Biochemist: This site mixes greasy side chains with acids and bases across helices, strands and loops. How can an antibody Fv cover the former without leaving the latter buried and unpaired?

The target is a VRR-NUC domain-containing protein from Staphylococcus: MASESKTITKIDKNLKKDGRFYTNIHGSGMANKNGVFDYVTLDANGLFLGIEAKSSRGKVYPNQLRRCREIIEKGGRAVIAYPEAFDISAIDSHKVPKYNYIDEDTKLPKETLEIVLKGGETYGE

The starting heavy and light chains, each numbered sequentially: VH: QVQLVQSGAEVKKPGASVKVSCKASGYTSEFGVMHWVRQAPGQRLEWMGWILLFLGPTRYSQKFQDRVTITRDTSTTTAYMELSSLRSEDTAVYYCALRGYEGGEPKTLIWGQGTMVTVSS VL: DIVMTQSPDSLAVSLGERATINCKSSQSLLNKYNKENSLAWYQQKPGQPPNLLIYWASTRASGVPDRFSGSGSGTDFTLTISSLQAEDVAVYYCHQSYPYSSTFGGGTKVEIK

Predicted starting complex, target first:
Amino acid sequence: MASESKTITKIDKNLKKDGRFYTNIHGSGMANKNGVFDYVTLDANGLFLGIEAKSSRGKVYPNQLRRCREIIEKGGRAVIAYPEAFDISAIDSHKVPKYNYIDEDTKLPKETLEIVLKGGETYGE
Amino acid sequence: QVQLVQSGAEVKKPGASVKVSCKASGYTSEFGVMHWVRQAPGQRLEWMGWILLFLGPTRYSQKFQDRVTITRDTSTTTAYMELSSLRSEDTAVYYCALRGYEGGEPKTLIWGQGTMVTVSS
Amino acid sequence: DIVMTQSPDSLAVSLGERATINCKSSQSLLNKYNKENSLAWYQQKPGQPPNLLIYWASTRASGVPDRFSGSGSGTDFTLTISSLQAEDVAVYYCHQSYPYSSTFGGGTKVEIK
């Protein structure tokens, strides 16, 4: 079992070792204004990548999934990260498990996964 | 779907500055990475820098870092590139190019039409 | 900054023949974690912005004819046009965008011999 701070430490180490741009916007007014992402970065191909960090048992809330949808609709990528399996190289290669937003069930598997939109349809369309 | 429309051609004297705008629309306007690239007549493409539209961080080419400023307008979907202390060798077409995750191709750059900037005495 | 070097600067090829363009980077473009090369090839015709042909060194963009192929890894990359067509007359650029900068090669002008 690992805290959210352990997940943040893993994300920081992965991104720092890779040397890519990133910023942690967890907490404070920036997180409140822009939703729930803890990290803003770019993937290896320069696409926007938002990462939400969770503790091992952390719950994903509906507003977090809505923010993921908003980013993806605008051409970005969104990842929910758990401490056991965070690996930026797997994210870059599109090899993390994917969760289709259209199912909008907040009982997602508690593992690092990428949120995607089902082809041709978006929530509320 | 996504379109990049740049401001019109400019004629400037040496020592002046130019500010080129690039208005984006569509799903990537807030979370995209906007690149600025120029091409002098008959010359290669030169990358100048990028801005992440969401929070505004930038990276600049070493060649241009002392003279270029890339910004964006938080109230619109517009990015700007300003080049100062213009010289005749800055005569070029200036492009914006957006990297987003739209239209099917995840690695596709969407290019603006280009803005001709002419620097002459 | 990563320096991208293309060769040759220009290339004259008969219709239907093979054109080969080389690109070298001053640093490896291979991401050792995901094994992808952050290398793209663009085609540019006069008065137009560049068009993407190849990304990740060897993946053809949608709608690009099969005669275009990319190969190579690390620091050495190749664009091949297997059977040159009249509409392929253009300048070709290699491009890198990893890790945090973006640079283009000097370009290769392809002409009909």
């Amino acid at each position: 079992m690992a805290s959210e701070s352990k997940t943040i430490t893993k994300i920081d180490k992965n991104l720092k070792k890779d040397g890519r741009f990133y910023t942690n916007i967890h907490g404070s007014g920036m997180a409140n204004k822009n939703g729930v992402f803890d990290y803003v970065t770019l993937d290896a191909n320069g696409l926007f990548l938002g990462i939400e960090a969770k503790s091992s048992r952390g719950k994903v809330y509906p507003n977090q999934l809505r923010r993921c949808r908003e980013i993806i609709e605008k051409g970005g990528r969104a990842v929910i990260a758990y401490p056991e399996a965070f690996d930026i190289s797997a994210i870059d290669s599109h090899k993390v498990p994917k969760y289709n937003y259209i199912d909008e069930d907040t009982k997602l598997p508690k593992e690092t996964l990428e949120i995607v939109l089902k082809g041709g349809e978006t929530y509320g369309e | 779907q996504v379109q990049l429309v740049q401001s019109g051609a400019e004629v400037k004297k040496p020592g002046a500055s130019v500010k080129v705008s690039c208005k984006a629309s569509g799903y990537t306007s807030e979370f995209g990475v906007m690149h600025w690239v120029r091409q002098a007549p008959g010359q290669r493409l030169e990358w100048m820098g990028w801005i992440l539209l969401f929070l505004g961080p930038t990276r600049y080419s070493q060649k241009f870092q002392d003279r270029v400023t890339i910004t964006r307008d938080t109230s619109t979907t517009t990015a700007y590139m300003e080049l100062s202390s213009l010289r005749s060798e800055d005569t070029a077409v200036y492009y914006c190019a957006l990297r987003g995750y739209e239209g099917g191709e995840p690695k596709t750059l969407i290019w603006g039409q280009g803005t001709m900037v002419t620097v002459s005495s | 900054d990563i320096v991208m070097t293309q060769s040759p600067d220009s290339l004259a090829v008969s219709l239907g023949e093979r054109a080969t363009i080389n690109c070298k980077s001053s640093q490896s473009l291979l991401n050792k974690y995901n094994k992808e090369n952050s290398l793209a090839w663009y085609q540019q015709k006069p008065g137009q912005p560049p068009n993407l042909l190849i990304y990740w060194a060897s993946t053809r963009a949608s709608g690009v004819p099969d005669r275009f192929s990319g190969s190579g890894s690390g620091t050495d990359f190749t664009l091949t046009i297997s059977s040159l067509q009249a509409e392929d007359v253009a300048v070709y650029y290699c491009h890198q965008s990893y890790p945090y900068s973006s640079t283009f090669g000097g370009g290769t002008k392809v002409e009909i011999k």

Structural biologist: Every structure and binding outcome here is a computer prediction, with nothing measured. The starting design has no reliable docked position.

Biochemist: What about heavy leucine 55 to aspartate, heavy tyrosine 101 to lysine and light tyrosine 100 to alanine?

Structural biologist: Predicted binding is weaker. Three large side chains become charged or small, but neither design docks convincingly, so contacts cannot explain it.

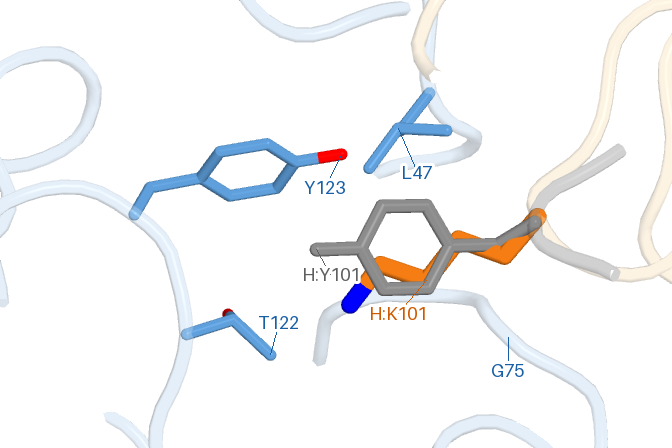
Heavy tyrosine 101 to lysine near target Leu47 and Tyr123, with the old side chain gray, the new one orange and target residues blue. Dashes in these pictures mark polar contacts in a single prediction; a bond that most other predictions lack is treated as absent in the text.

Biochemist: Heavy tyrosine 27 to aspartate, light asparagine 31 to lysine and light tyrosine 100 to tryptophan?

Structural biologist: Again predicted binding weakens, and the placement remains too uncertain to interpret.

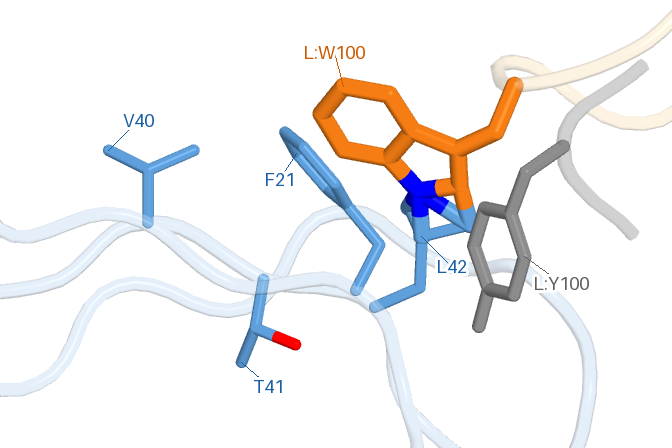
Light tyrosine 100 to tryptophan near target Phe21, Val40 and Leu42.

Biochemist: Heavy tyrosine 101 to aspartate alone?

Structural biologist: That gives weaker predicted binding, still without a dependable pose. This CDR-H3 position apparently prefers the ring to a short acid.

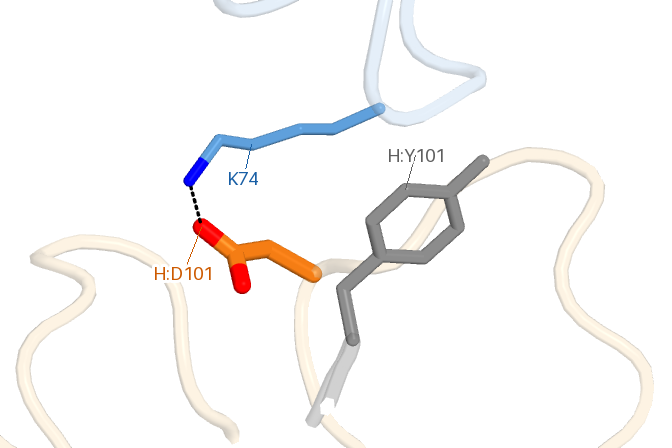
Heavy tyrosine 101 to aspartate near target Lys74.

Biochemist: What of heavy glycine 103 to asparagine, glutamate 105 to arginine and leucine 109 to serine, all in CDR-H3?

Structural biologist: Predicted binding is much stronger, and this becomes the parent. A defined pose emerges, with heavy Asn103 against target Glu121, although heavy Arg105 and Ser109 make no consistent contact. Replacing an acid with a base may suit the nearby glutamate, or the loop may change shape. No single substitution can be credited.

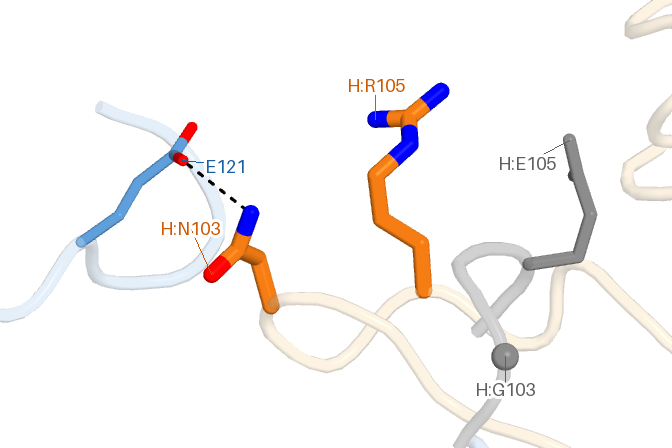
Heavy glycine 103 to asparagine and glutamate 105 to arginine, with target Glu121.

Biochemist: From there, heavy phenylalanine 31 to isoleucine, tyrosine 101 to aspartate and asparagine 103 to serine?

Structural biologist: Predicted binding is far weaker, and the docking becomes unreliable. In the parent, heavy Phe31 rests on target Phe48, Ile71 and Lys74, while heavy Tyr101 lies against target Asn45 and Leu47 and hydrogen-bonds to the Asn45 backbone. Losing both rings probably removes much buried surface, and heavy Asn103's contact goes too.

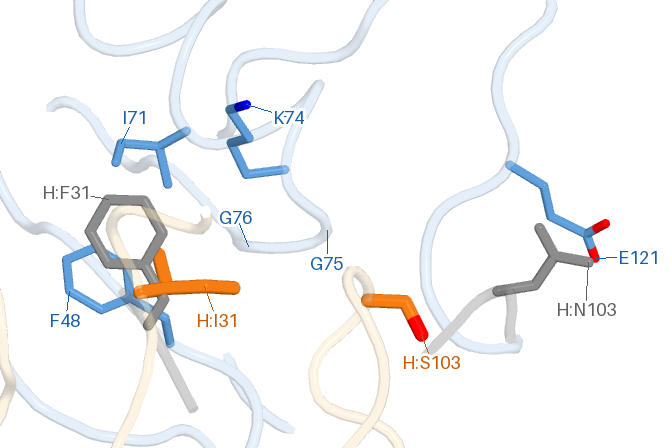
Heavy phenylalanine 31 to isoleucine and asparagine 103 to serine, with target Phe48, Ile71, Lys74 and Glu121.

Biochemist: Heavy glycine 100 to isoleucine with arginine 105 to lysine?

Structural biologist: The result is much weaker predicted binding and no settled pose. Neither original residue touches the target steadily, so contacts offer no explanation. A branched side chain replacing glycine might distort CDR-H3.

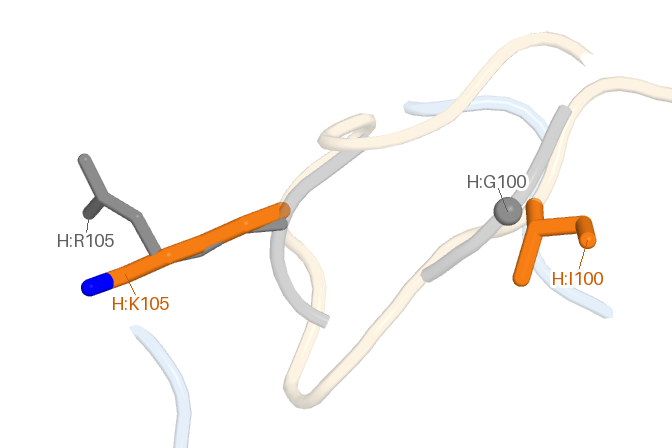
Heavy arginine 105 to lysine and glycine 100 to isoleucine, with no target residue close enough to draw.

Biochemist: Heavy leucine 55 to isoleucine, arginine 59 to glycine and tyrosine 101 to arginine?

Structural biologist: Predicted binding weakens sharply, leaving no credible pose. The parent's heavy Leu55 meets target Ile25 and Met30, and heavy Arg59 grazes target Phe21. Arginine may be a poor replacement for the ring over target Leu47, but the three effects are inseparable.

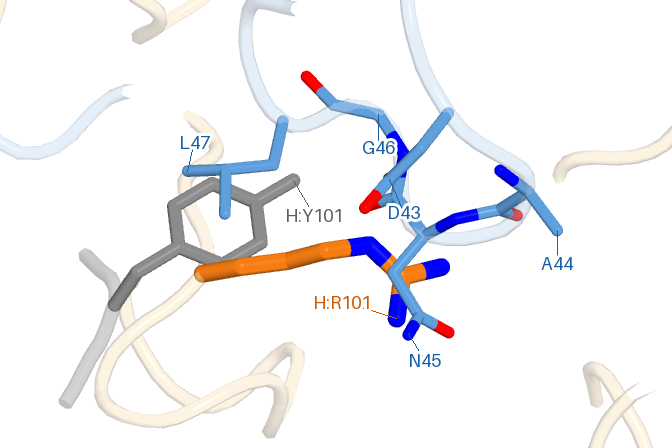
Heavy tyrosine 101 to arginine beside target Asp43, Asn45 and Leu47.

Biochemist: Heavy phenylalanine 54 to isoleucine, tyrosine 101 to threonine and asparagine 103 to lysine?

Structural biologist: This variant also has far weaker predicted binding and uncertain docking. Heavy Phe54, in CDR-H2, normally covers target Val36, Val40 and Phe48. Isoleucine keeps the hydrophobicity but perhaps lacks the reach, and the tyrosine ring disappears alongside it.

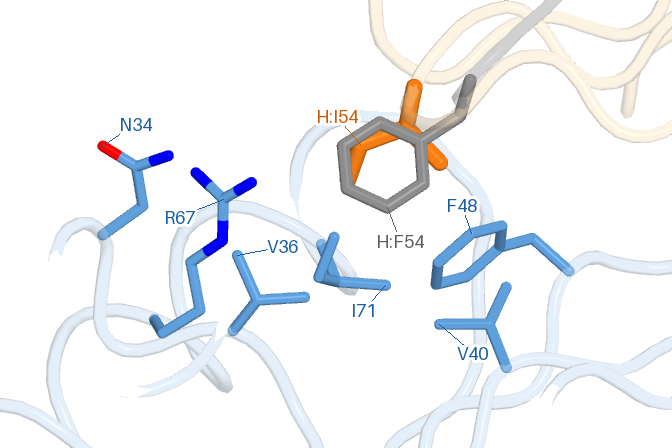
Heavy phenylalanine 54 to isoleucine near target Val36, Val40 and Phe48.

Biochemist: Just light glutamate 36 to glutamine?

Structural biologist: Predicted binding is much weaker, and the pose is no longer trustworthy. This CDR-L1 glutamate only brushes target Tyr123, which hardly explains so large a loss.

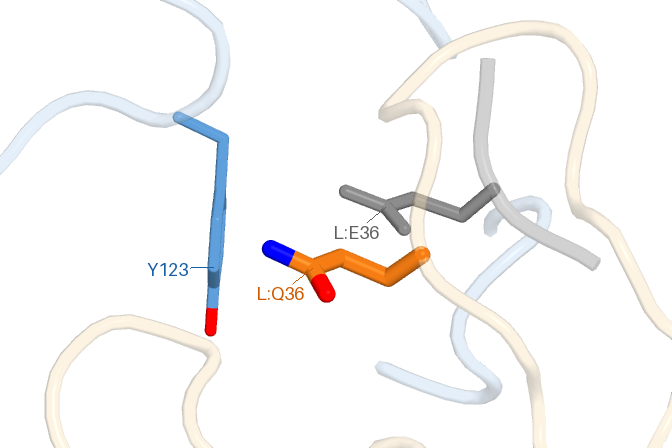
Light glutamate 36 to glutamine beside target Tyr123.

Biochemist: Heavy threonine 28 to aspartate with light asparagine 34 to threonine?

Structural biologist: Predicted binding is stronger, and both carry forward. Heavy Asp28, in CDR-H1, just reaches target Lys74, a plausible charge match where threonine had no steady partner. Light position 34 moves from target Tyr123 to Asp92. Heavy Leu52 gains target Phe21 and light Trp56 gains target Asn45, while light Tyr100 trades its contacts with target Leu42 and Asp43 for a hydrogen bond to Asp18. The benefit may be spread across this rearrangement.

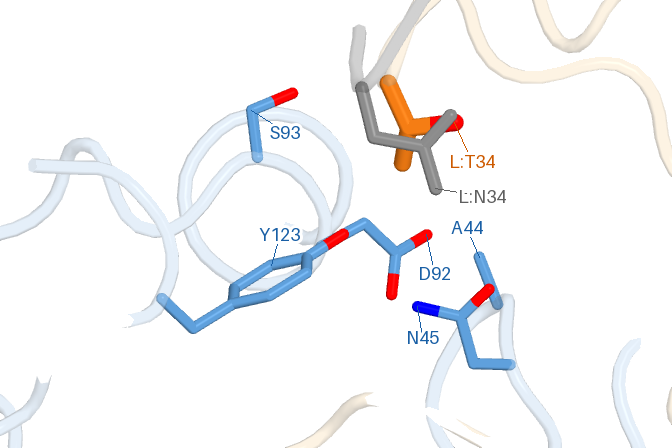
Light asparagine 34 to threonine near target Asp92 and Tyr123.

Biochemist: Light asparagine 31 to histidine?

Structural biologist: It strengthens predicted binding and joins the parent. Asparagine barely reaches target Ala44, whereas histidine sits against it. The broader ring probably fills that gap while remaining polar enough for its surroundings.

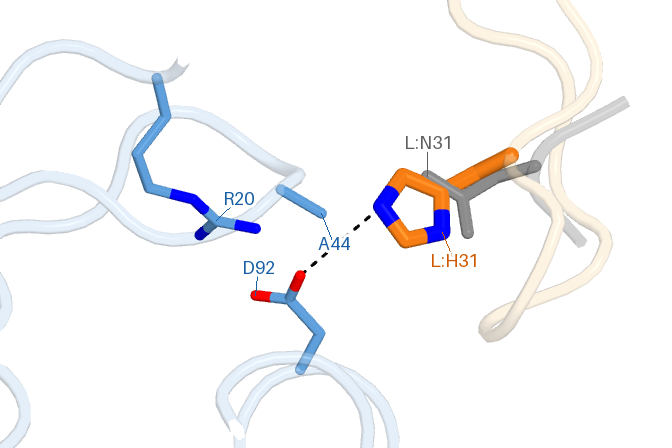
Light asparagine 31 to histidine near target Arg20, Ala44 and Asp92.

Biochemist: Heavy phenylalanine 54 to glycine, arginine 99 to proline and asparagine 103 to glycine?

Structural biologist: Predicted binding is far weaker, with no convincing placement. The parent's heavy Phe54 covers target Val40 and Phe48, and heavy Asn103 now meets target Thr122. Glycines strip away both side chains, and proline may bend CDR-H3, although heavy Arg99 has no regular contact to lose.

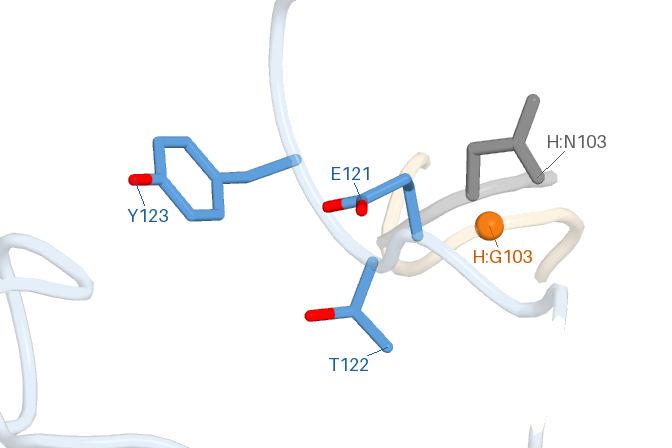
Heavy asparagine 103 to glycine beside target Glu121, Thr122 and Tyr123.

Biochemist: Heavy arginine 59 to tyrosine, heavy tyrosine 101 to leucine and light tyrosine 33 to histidine?

Structural biologist: Here predicted binding is weaker. Heavy Leu101 keeps target Leu47 but loses the packing and hydrogen bond at Asn45, and heavy positions 52 and 59 leave target Phe21. Light Tyr33 contacts target Ser89 and Ser93; histidine keeps Ser89, adds Ile88 and hydrogen-bonds to Asp18 and Asp92. Those attractive new bonds apparently do not offset the losses.

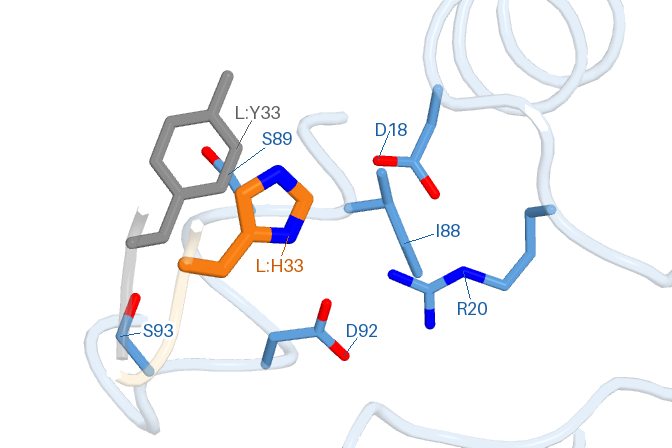
Light tyrosine 33 to histidine among target Asp18, Ile88, Ser89 and Asp92.

Biochemist: Heavy phenylalanine 31 to glycine, heavy proline 57 to phenylalanine and light glutamate 36 to lysine?

Structural biologist: Predicted binding becomes much weaker. Heavy Gly31 makes backbone hydrogen bonds with target Phe48 and Lys74, but the ring's packing on those residues and Ile71 is gone. Heavy position 57 swaps target Phe21 for Thr23 and Ile25, heavy Leu52 also leaves Phe21, and light Lys36 reaches target Glu125. The new contacts seem poor compensation for uncovering hydrophobic surface.

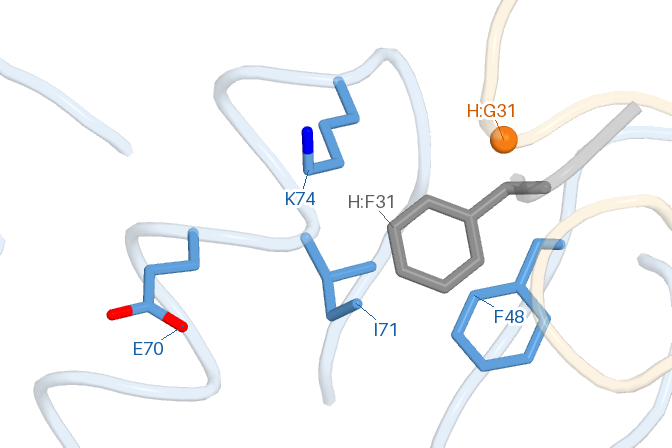
Heavy phenylalanine 31 to glycine near target Phe48, Ile71 and Lys74.

Biochemist: Heavy leucine 55 to isoleucine, with light serine 101 to threonine and serine 102 to tryptophan?

Structural biologist: Predicted binding is stronger, making this the parent. The pose shifts, and heavy position 55 moves from target Ile25 to Met30 and Val40. Heavy Glu30 and the heavy Phe31 backbone engage target Lys74, while heavy Leu52 moves from target Phe48 to Leu42. Neither CDR-L3 position contacts the target consistently, before or after, so any effect of theirs is probably indirect. Isoleucine 55 also appears in an earlier variant with far weaker predicted binding, so its companions may matter.

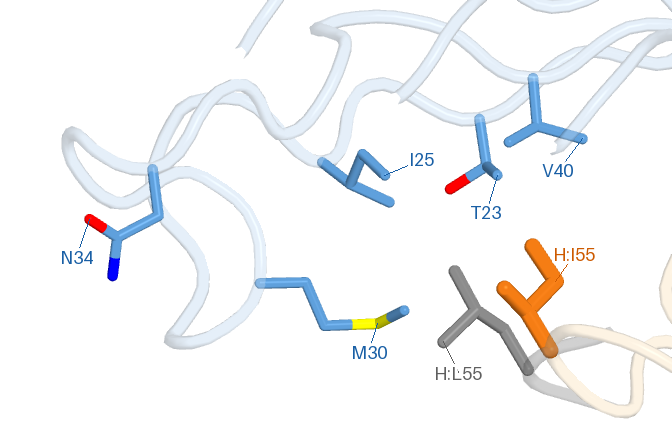
Heavy leucine 55 to isoleucine near target Ile25, Met30 and Val40.

Biochemist: Heavy proline 57 to alanine, light glutamate 36 to glutamine and light alanine 61 to leucine?

Structural biologist: Predicted binding is essentially unchanged, and the parent stays. Alanine still meets target Phe21, neither light position makes a lasting contact, and gains and losses elsewhere seem to balance. Light Gln36, so costly earlier, is tolerated in this combination.

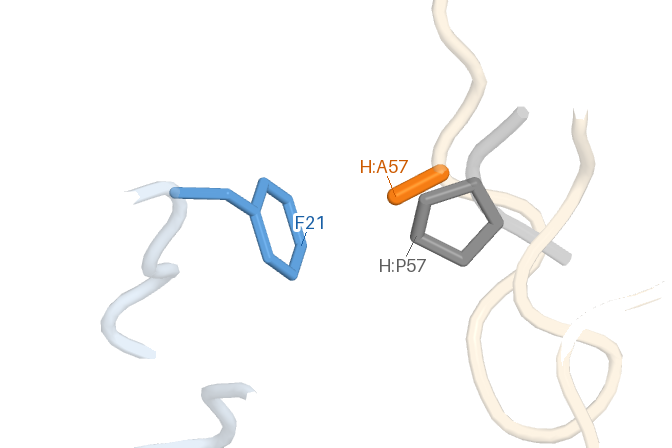
Heavy proline 57 to alanine beside target Phe21.

Biochemist: Light glutamate 36 to glutamine, threonine 59 to asparagine and proline 99 to glycine?

Structural biologist: They weaken predicted binding. None of these positions holds the target in either design. Elsewhere some contacts form, but heavy Phe31 loses its backbone bond to target Lys74 and heavy Phe54 leaves target Met30. Glycine might loosen CDR-L3, though the cause is unresolved.

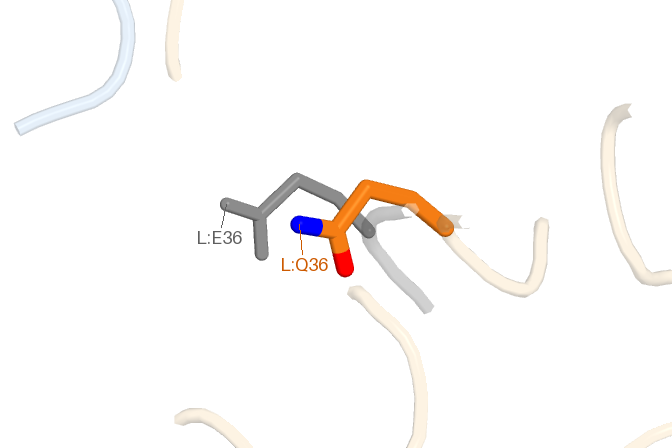
Light glutamate 36 to glutamine, with no target residue close enough to draw.

Biochemist: Which design is best overall?

Structural biologist: The current parent, with heavy Asp28, Ile55, Asn103, Arg105 and Ser109, and light His31, Thr34, Thr101 and Trp102. Its interface is confidently modelled, and its predicted binding is far stronger than the starting design's.

Its sequences are: VH: QVQLVQSGAEVKKPGASVKVSCKASGYDSEFGVMHWVRQAPGQRLEWMGWILLFIGPTRYSQKFQDRVTITRDTSTTTAYMELSSLRSEDTAVYYCALRGYENGRPKTSIWGQGTMVTVSS VL: DIVMTQSPDSLAVSLGERATINCKSSQSLLHKYTKENSLAWYQQKPGQPPNLLIYWASTRASGVPDRFSGSGSGTDFTLTISSLQAEDVAVYYCHQSYPYTWTFGGGTKVEIK

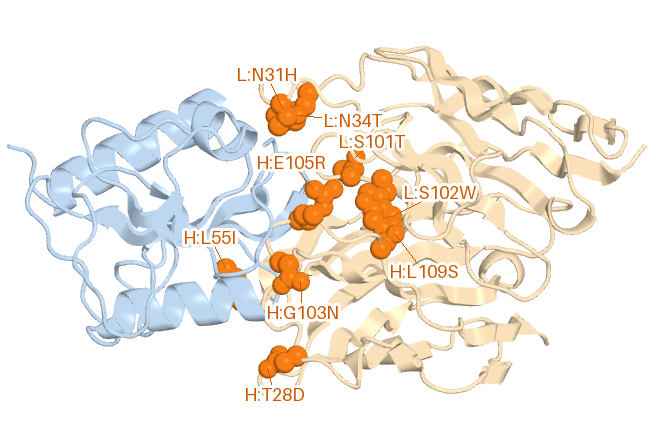
The final complex, with the target pale blue, the binder pale orange and side chains that differ from the start as orange spheres.

Biochemist: So what does this target want from a binder?

Structural biologist: The predictions favor a hydrophobic center built from the heavy chain. Aromatic Phe31 and Phe54 cover target Phe37 and Phe48, while Trp50, Leu52, Ile55 and Pro57 share target Phe21, Met30, Val40 and Leu42. Heavy Tyr101 supplies both a ring for target Leu47 and hydrogen bonds to Asp43 and Asn45.

Around that center, they favor complementary charges. Heavy Asp28 and Glu30 form salt bridges with target Lys74, heavy Arg105 with target Glu121, and light Lys32 with target Asp18. The light chain adds compact Thr34 against target Asp92, and rings: His31 on target Ala44, Tyr33 by Asp18, Trp56 on Tyr123 and Tyr100 on Leu42.

They disfavor replacing heavy Phe31, Phe54 or Tyr101 with smaller or charged residues, although most of that evidence comes from combined substitutions. Avoid trading hydrophobic packing for extra hydrogen bonds, and be wary of changing loop glycines, prolines or light Glu36 merely because they scarcely touch the target.